Side-chain substitutions in a nanobody designed against a MarR family regulator

The target was a DNA-binding MarR family transcriptional regulator from Actinomycetes.

Target sequence: MRWFDARERAAWEGFLTVSAKLNRRIEQQLKADAGLSHQQYEVLARLSGAPDGQLRMTDLADAALTSKSGLTYQVAQLEKAGYVTRKSCPSDDRGVVATLTPAGWAKVKATAPGHVRLVRDLFRDGLTEEQFHGLAEGIAALLARLSTE

Starting nanobody sequence: DVQLVESGGGLVQPGGSLRLSCAASGFTDDTFAYGWFRQAPGKEREFIGAIFMQFGDIYYAVSEKGRFTISRDNSKNTLYLQMNSLRPEDTAVYYCAALIEQRDISDPENFDYWGQGTLVTVSS

Folding the sequences together gives this model.
Amino acid sequence: MRWFDARERAAWEGFLTVSAKLNRRIEQQLKADAGLSHQQYEVLARLSGAPDGQLRMTDLADAALTSKSGLTYQVAQLEKAGYVTRKSCPSDDRGVVATLTPAGWAKVKATAPGHVRLVRDLFRDGLTEEQFHGLAEGIAALLARLSTE
Amino acid sequence: DVQLVESGGGLVQPGGSLRLSCAASGFTDDTFAYGWFRQAPGKEREFIGAIFMQFGDIYYAVSEKGRFTISRDNSKNTLYLQMNSLRPEDTAVYYCAALIEQRDISDPENFDYWGQGTLVTVSS
């Protein structure tokens, strides 16, 4: 079995490196501006886009965050900070629901504009339209392959 | 200078299908969500579903039973509502709406801009 040739290796290692560098820059910005990790911000942002500001923990995990145990840890930290509450539904018995608090809503509203600007600057604005479309098509193909249930 | 224009409404027999369109113009990249709502005569506006723009997540009202599908064509900045297995109780004016601020997408009171609506009548 053969590993990648030089072009394939450059793409593979480049993909891993870009991902790591983007995440590092995002972590730095979120910590400096909001005191949040990237994972914590993503939890808050996903809840803010959900009806009633709430999601079942399983649905939140399925939104392509980290492992379910990693998600539980991050939500616990956000709950401790007063941004999220968790509620079990005894009558439903199907899981735990995470809900944004008023403080959580305010936190996302204050944090999102700077975060969105950074992500656009790093991920979109440095690429030509052709480069971006090629990247988007490649990512969609990989996601389709990796998203077999 | 922002505008939402619905189209595709009309008269349909029970069990039929319709695809509604919403052309959005003048909106910026920071639009928080686009939603579909409906209002039957004498009733309050009812949440059908919405697209959360940051992640592209699509949410539907709990009462929705998989008959309706929301999608978006980014190249045309157009939202769609595909409605299948239509029933007489689906008769309503259907609205699309845009939410600029980061607020609850299921509450019609939170939406900043509304289309004029398109009438869907389900009757034999």
């Amino acid at each position: 079995m053969r590993w990648f040739d030089a072009r394939e290796r450059a793409a593979w290692e480049g993909f891993l490196t870009v991902s790591a560098k983007l995440n590092r820059r995002i972590e730095q910005q979120l910590k400096a501006d909001a005191g949040l990790s990237h994972q914590q911000y993503e939890v808050l942002a996903r809840l803010s886009g959900a009806p009633d500001g709430q999601l079942r923990m399983t649905d939140l995990a399925d939104a392509a965050l980290t492992s379910k145990s990693g998600l539980t840890y991050q939500v616990a930290q956000l709950e401790k900070a007063g941004y999220v509450t968790r509620k079990s539904c005894p009558s439903d018995d199907r899981g735990v629901v995470a809900t944004l608090t008023p403080a959580g809503w305010a936190k996302v509203k204050a944090t999102a504009p700077g975060h969105v600007r950074l992500v656009r600057d790093l991920f979109r604005d440095g690429l030509t339209e052709e480069q971006f479309h090629g990247l988007a098509e490649g990512i969609a193909a990989l996601l389709a392959r990796l998203s077999t249930e | 200078d922002v505008q939402l224009v619905e189209s595709g409404g009309g008269l349909v027999q029970p069990g039929g299908s319709l695809r509604l369109s919403c052309a959005a113009s003048g909106f910026t990249d920071d639009t928080f969500a686009y939603g579909w709502f409906r209002q039957a005569p004498g009733k309050e506006r009812e949440f059908i579903g919405a697209i959360f723009m940051q992640f592209g997540d699509i949410y539907y009202a709990v009462s929705e039973k998989g008959r309706f599908t929301i999608s978006r064509d980014n190249s045309k900045n157009t939202l769609y509502l595909q409605m299948n297995s239509l029933r007489p109780e689906d008769t309503a004016v259907y609205y699309c709406a845009a939410l600029i601020e980061q607020r609850d997408i299921s509450d019609p009171e939170n939406f900043d801009y509304w289309g004029q609506g398109t009438l869907v009548t389900v009757s034999s």

All structures were predicted, and every binding outcome was computed from them rather than measured.

(1) The D104R mutant (numbered sequentially along the chain) was predicted to bind less avidly than the starting design, which served as the first template. In CDR3, Asp104 had rested against target Asp52 and hydrogen-bonded to its backbone, despite their like charges. Arginine offered a complementary charge, yet the mutant could not be placed reliably on the target. The short side chain's fit may have mattered more than the repulsion.

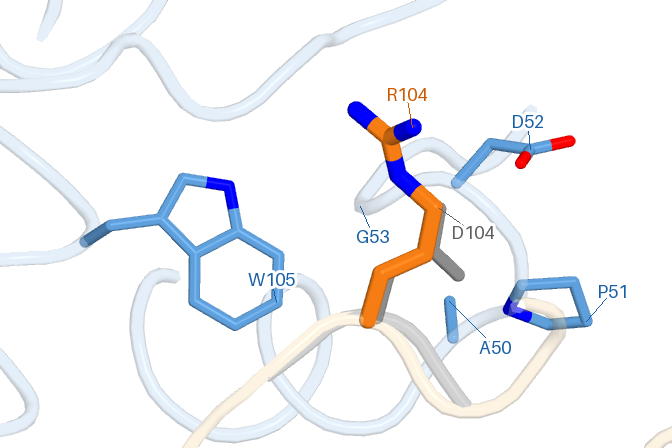
D104R beside target Pro51, Asp52 and Trp105, with the old side chain in gray, the new one in orange and target residues in blue. Here and below, any dashes link polar atoms that lie close in one sampled model; the text counts only contacts that most of the models share.

(2) In the presence of F55P, modelled binding was greatly diminished. Phe55 of CDR2 had lain across Glu42, Ala45 and Arg46 on a target helix. Proline lacks that broad aromatic face and constrains the backbone, either of which could explain why no dependable complex emerged.

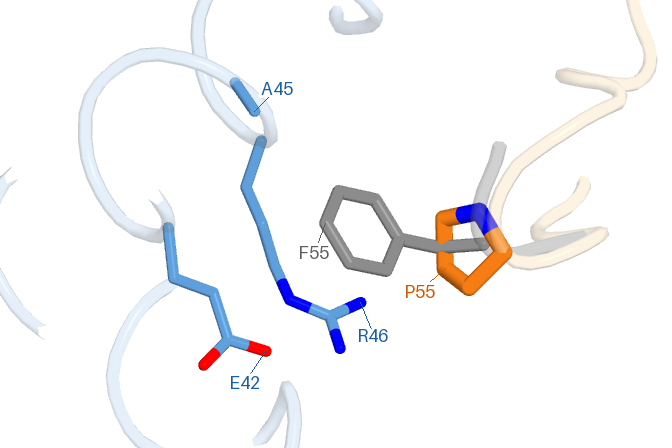
F55P superimposed on the template's pose, near target Glu42, Ala45 and Arg46.

(3) The model suggested that F52R, Y59E and R103K together left affinity far lower than before. Binder Phe52 had touched target Ala45 and Gly49, and binder Tyr59 had covered target Gly49, Ala50, Pro51 and Leu55, whereas binder Arg103 was peripheral. Placing charges against this largely nonpolar surface was probably costly, although the mutant's orientation was uncertain and the mutations could not be judged separately.

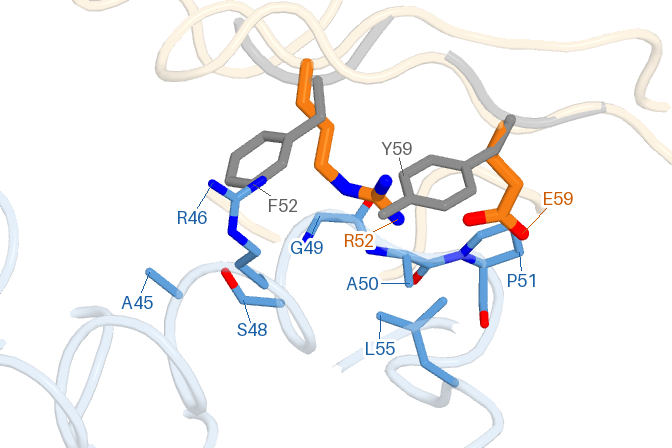
F52R and Y59E laid onto the template's pose, with target Ala45, Gly49, Pro51 and Leu55.

(4) When Q54M, D104R and S106D were introduced into the template, predicted binding declined sharply, and no clear binding mode remained. Binder Gln54 had only grazed the target, but binder Ser106 had leaned on target Pro51 and hydrogen-bonded to target Asp52. Since D104R alone had done less harm, the other mutations presumably added to the loss, perhaps by exchanging a hydroxyl donor for a carboxylate beside an acidic residue.

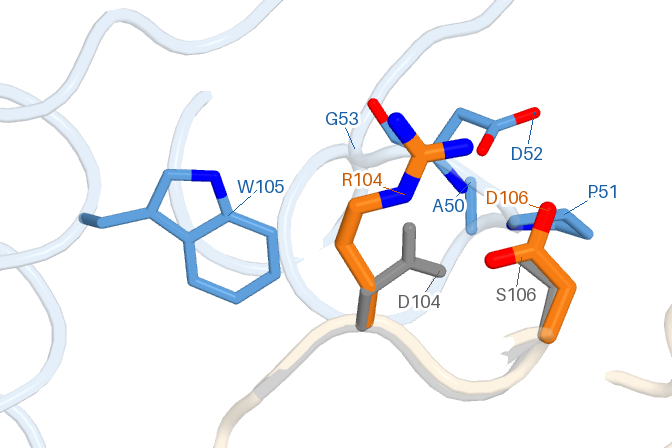
D104R and S106D overlaid on the template's pose, beside target Pro51 and Asp52.

(5) The D104Q mutant was expected to bind far less avidly than the template. Glutamine removed the like charge near target Asp52, but its own contacts could not be established. As with arginine, a longer side chain may have been unable to reproduce the aspartate's hydrogen bond to the target backbone.

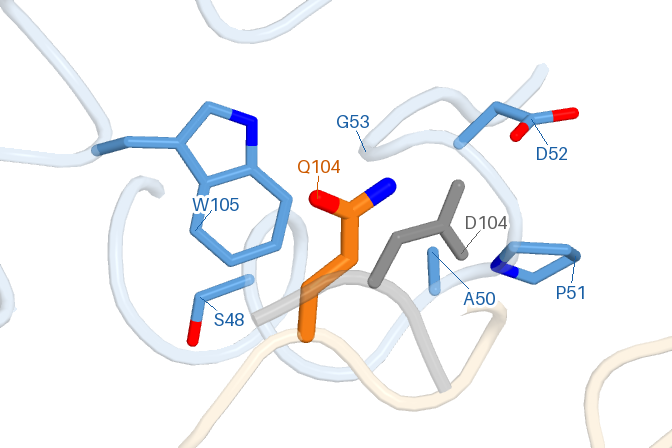
D104Q with target Pro51, Asp52, Gly53 and Trp105.

(6) With Q102D present, binding appeared much weaker in the model. Gln102 of CDR3 had lain against Val108 and Lys109 on a target helix and hydrogen-bonded to the lysine's backbone. No trustworthy arrangement was found for the mutant, but a short, charged aspartate seemed a poor partner for the valine and the aliphatic stem of the lysine.

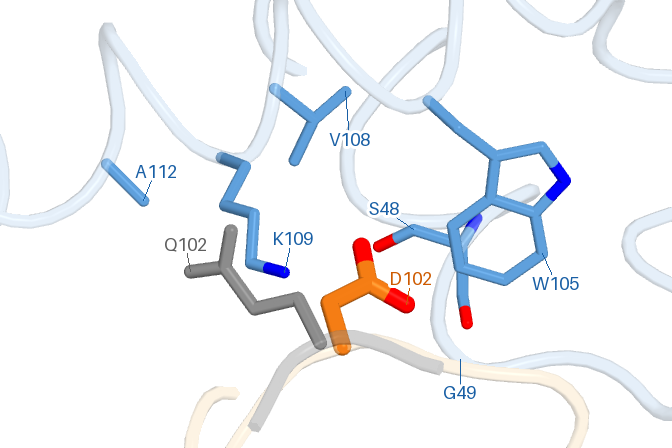
Q102D placed on the template's pose, near target Trp105, Val108 and Lys109.

(7) The model indicated that F52Y left affinity far lower than before. The binder's Phe52 ring had sat against target Ala45 and Gly49, small residues that allow a close approach to the helix backbone. There may have been no room for an added hydroxyl, although the mutant's placement was too uncertain to confirm a clash.

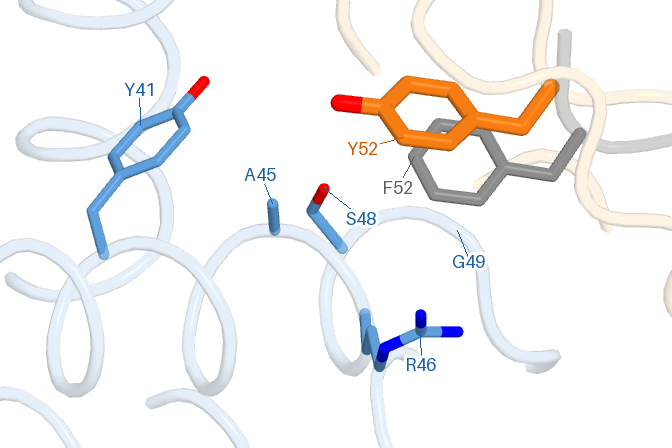
F52Y facing target Ala45, Ser48 and Gly49.

(8) When Y59V was introduced, computed binding fell steeply. Tyr59 of CDR2 had spanned target Gly49, the loop residues Ala50 and Pro51, and the strand residue Leu55. The mutant had no well-defined position on the target. Aromatic rings stack well against proline, and valine, though hydrophobic, was probably too short to cover this patch.

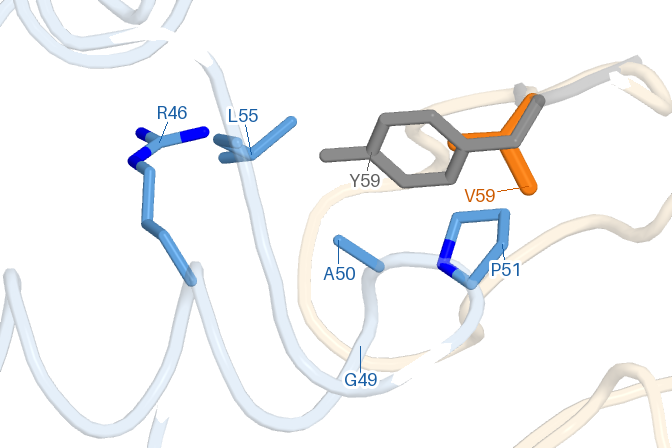
Y59V superimposed on the template's pose, with target Gly49, Ala50, Pro51 and Leu55.

(9) The mutant combining F32S, E101D and R103K was predicted to bind more avidly, and it became the template. In CDR1, Ser32 gave up the phenylalanine's contacts with target Ser48 and Gly49. Binder Asp101 kept the salt bridge to target Lys109 and now also pressed against it, while binder Lys103 remained peripheral. Nearby, binder Gln102 traded its hydrogen bond to the backbone of target Lys109 for one to target Ser48 and reached target Ala112, and binder Asp104 met target Trp105. CDR3 seemed to have settled into a better fit, but no single mutation could be credited.

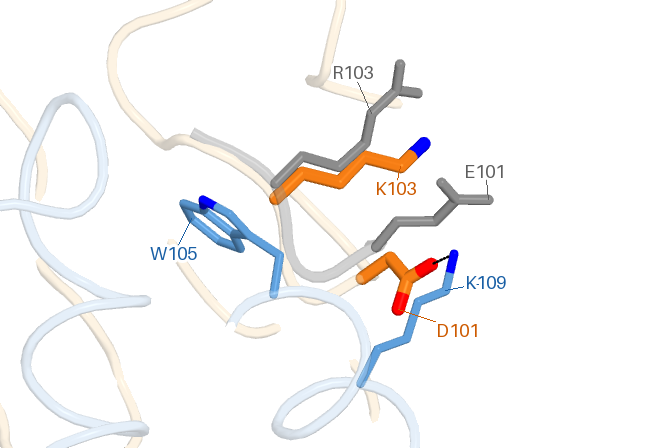
E101D and R103K beside target Trp105 and Lys109.

(10) In the presence of F55L, predicted binding was strongly diminished relative to the new template. Leucine preserved the hydrophobic character of binder Phe55 but yielded no reliable complex. The helical surface formed by target Glu42, Ala45 and Arg46 apparently suited a flat ring better than a smaller, branched side chain.

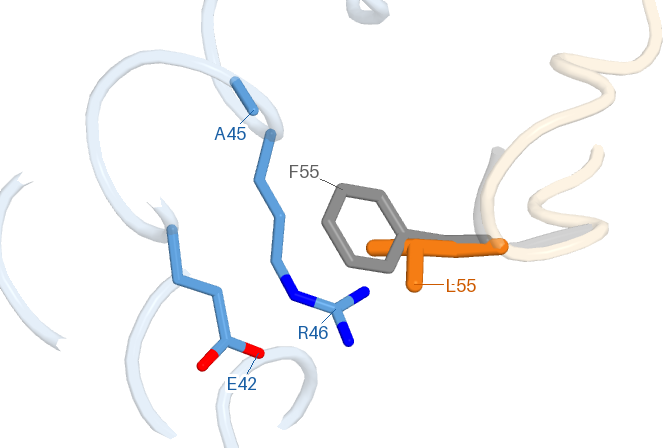
F55L laid onto the template's pose, against target Glu42, Ala45 and Arg46.

(11) According to the model, F55W left affinity much lower than before. Tryptophan retained aromaticity, yet the phenylalanine's contacts with target Glu42, Ala45 and Arg46 gave way to an ill-defined interface. Taken with the leucine result, this suggested a site sensitive to both size and shape.

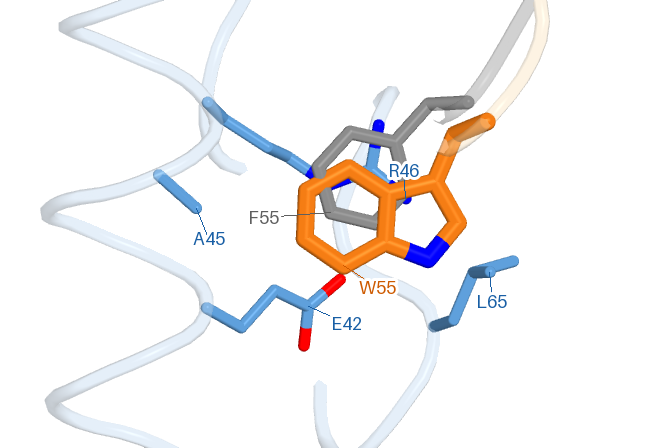
F55W with target Glu42, Ala45, Arg46 and Leu65.

(12) When Q102I was introduced into the template, predicted binding improved, and the mutation was carried forward. The glutamine had hydrogen-bonded to target Ser48 and touched target Val108, Lys109 and Ala112. Isoleucine gave up the hydrogen bond and nestled against target Trp105 and Val108. Burying a nonpolar side chain against these hydrophobic residues probably outweighed the lost polar interaction.

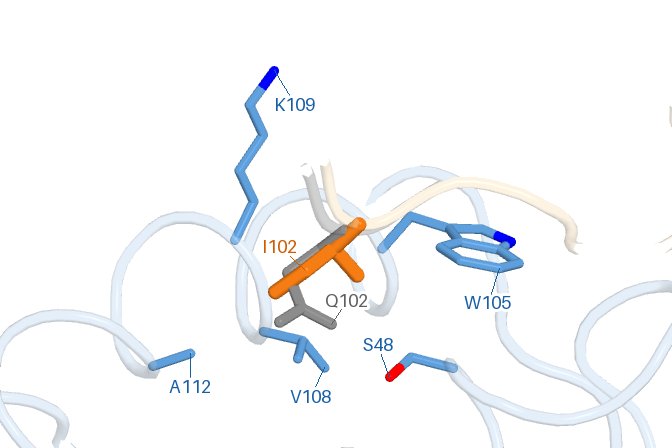
Q102I among target Ser48, Trp105, Val108, Lys109 and Ala112.

(13) The mutant carrying F55L, D57I and Y59R was expected to bind far less avidly than the template. It removed the aromatic rings at binder positions 55 and 59, along with the salt bridge from binder Asp57 to target Arg46, and its new contacts were unresolved. F55L had already been very damaging alone, so the cost of the other mutations remained unknown.

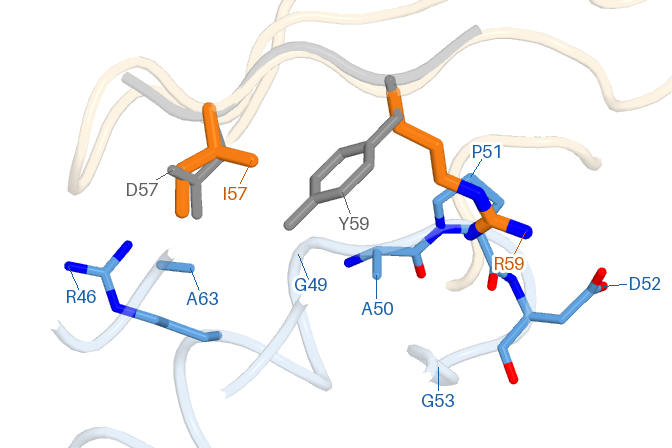
Y59R and D57I overlaid on the template's pose, near target Arg46, Ala50 and Pro51.

(14) With F55Y, K103Y and I105R present, modelled binding was greatly reduced. Binder Tyr55 still met target Glu42 and Arg46 but lost Ala45. Binder Arg105 stayed against target Gly49 and hydrogen-bonded to the backbone of target Ser48, but abandoned the isoleucine's contacts with target Ala50 and Pro51. Target Lys109 gained a hydrogen bond from binder Tyr103 and a contact with binder Ile102. These additions apparently failed to repay the lost nonpolar packing, although no one mutation could be blamed.

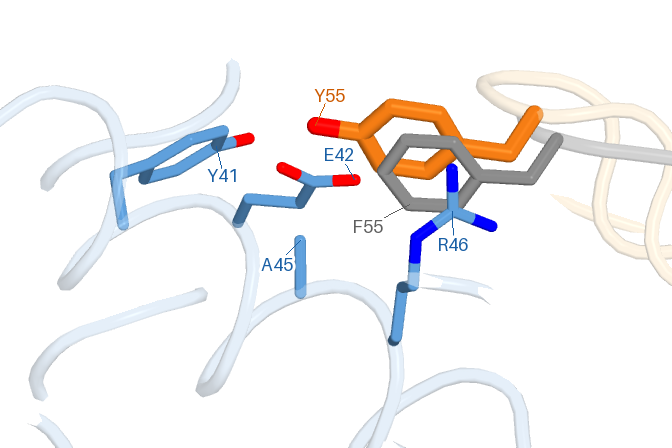
F55Y beside target Tyr41, Glu42, Ala45 and Arg46.

(15) The model suggested that F52L, K103R and D104Y left affinity far below that of the template. The mutant, which could not be positioned with confidence, lacked both the ring facing target Ala45 and Gly49 and the aspartate touching target Asp52 and Trp105. Earlier substitutions of binder Asp104 made D104Y a plausible cause, though it was not tested alone.

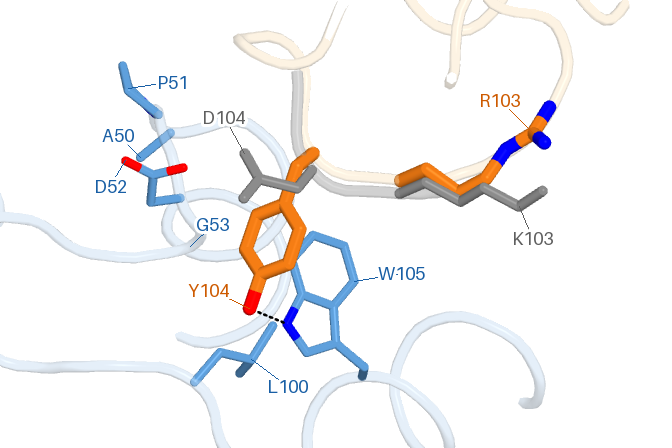
D104Y and K103R with target Pro51, Asp52 and Trp105.

(16) When F52N was introduced, computed binding improved, and this mutant became the template. Where the phenylalanine had rested on target Ala45 and Gly49, asparagine merely brushed Gly49, and binder Tyr59 and Ile105 also lost contact with that glycine. These losses did not explain the gain. Relief of crowding was one possibility, consistent with the poor result for the larger tyrosine.

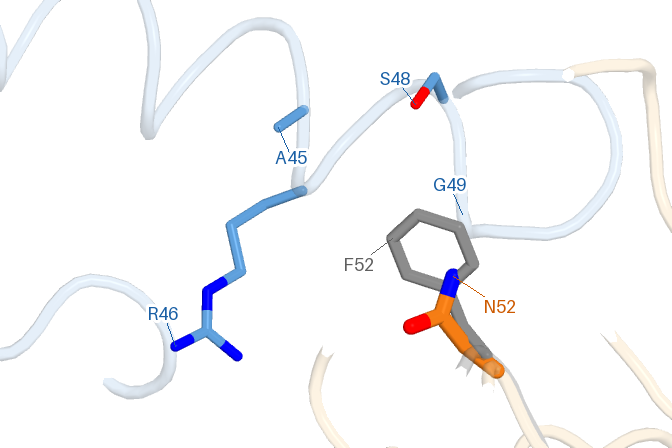
F52N facing target Ala45, Arg46, Ser48 and Gly49.

(17) The K103R mutant was predicted to bind about as avidly as the template, which was retained. Lysine had only skimmed target Ser48, Trp105 and Lys109, and arginine likewise skimmed Ser48 and Trp105. Exchanging long, positively charged side chains at the rim of the interface presumably altered little.

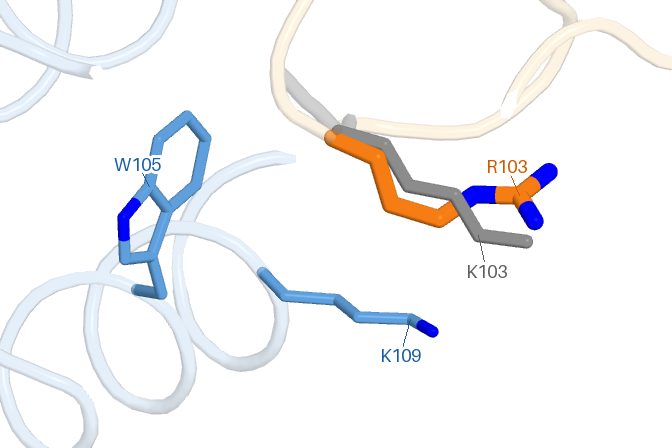
K103R near target Trp105 and Lys109.

The best design overall was mutant 16, which carried F32S, F52N, E101D, Q102I and R103K. Its interface was modelled with confidence, and it was predicted to bind far better than the starting nanobody.

Final sequence: DVQLVESGGGLVQPGGSLRLSCAASGFTDDTSAYGWFRQAPGKEREFIGAINMQFGDIYYAVSEKGRFTISRDNSKNTLYLQMNSLRPEDTAVYYCAALIDIKDISDPENFDYWGQGTLVTVSS

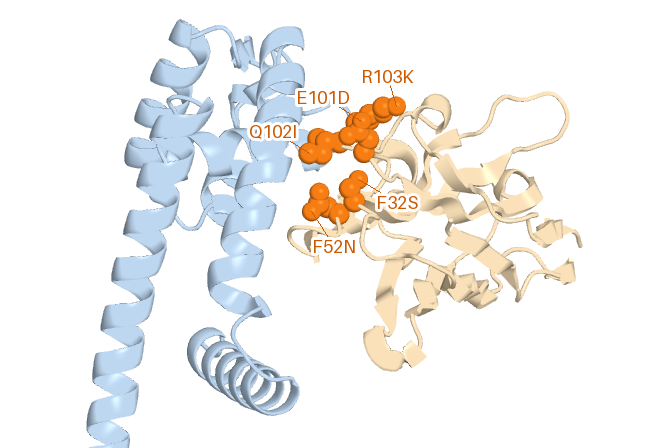
The whole final complex, with the target in pale blue, the binder in pale orange and the side chains that differ from the start as orange spheres.

Taken together, the predictions favored an interface carried by CDR2 and CDR3. In CDR2, they favored phenylalanine at position 55 against target Ala45 and Arg46, and tyrosine at position 59 over target Ala50, Pro51 and Leu55. In CDR3, they favored a hydrophobic isoleucine at position 102 against target Trp105, Val108 and Lys109, and a short aspartate at position 104, bonded to the backbone of target Asp52 despite the like charge.

The best design also kept the salt bridge from binder Asp57 to target Arg46. It surrounded target Pro51 with the binder's framework Phe47 and CDR3 Ile105 and Ser106, the serine also hydrogen-bonding to target Asp52. None of these residues was varied alone. Binder position 103 accepted lysine or arginine, and position 52 did better with a small, polar asparagine than with phenylalanine. Binder Ser32 and Asp101 were favored only as part of a group, and neither was among the main contacts of the final complex.

The predictions disfavored proline, leucine or tryptophan at binder position 55, valine at 59, tyrosine at 52, aspartate at 102, and longer side chains at 104. Less directly, the combined mutants argued against placing charges on the nonpolar surface around target Ala50 and Pro51.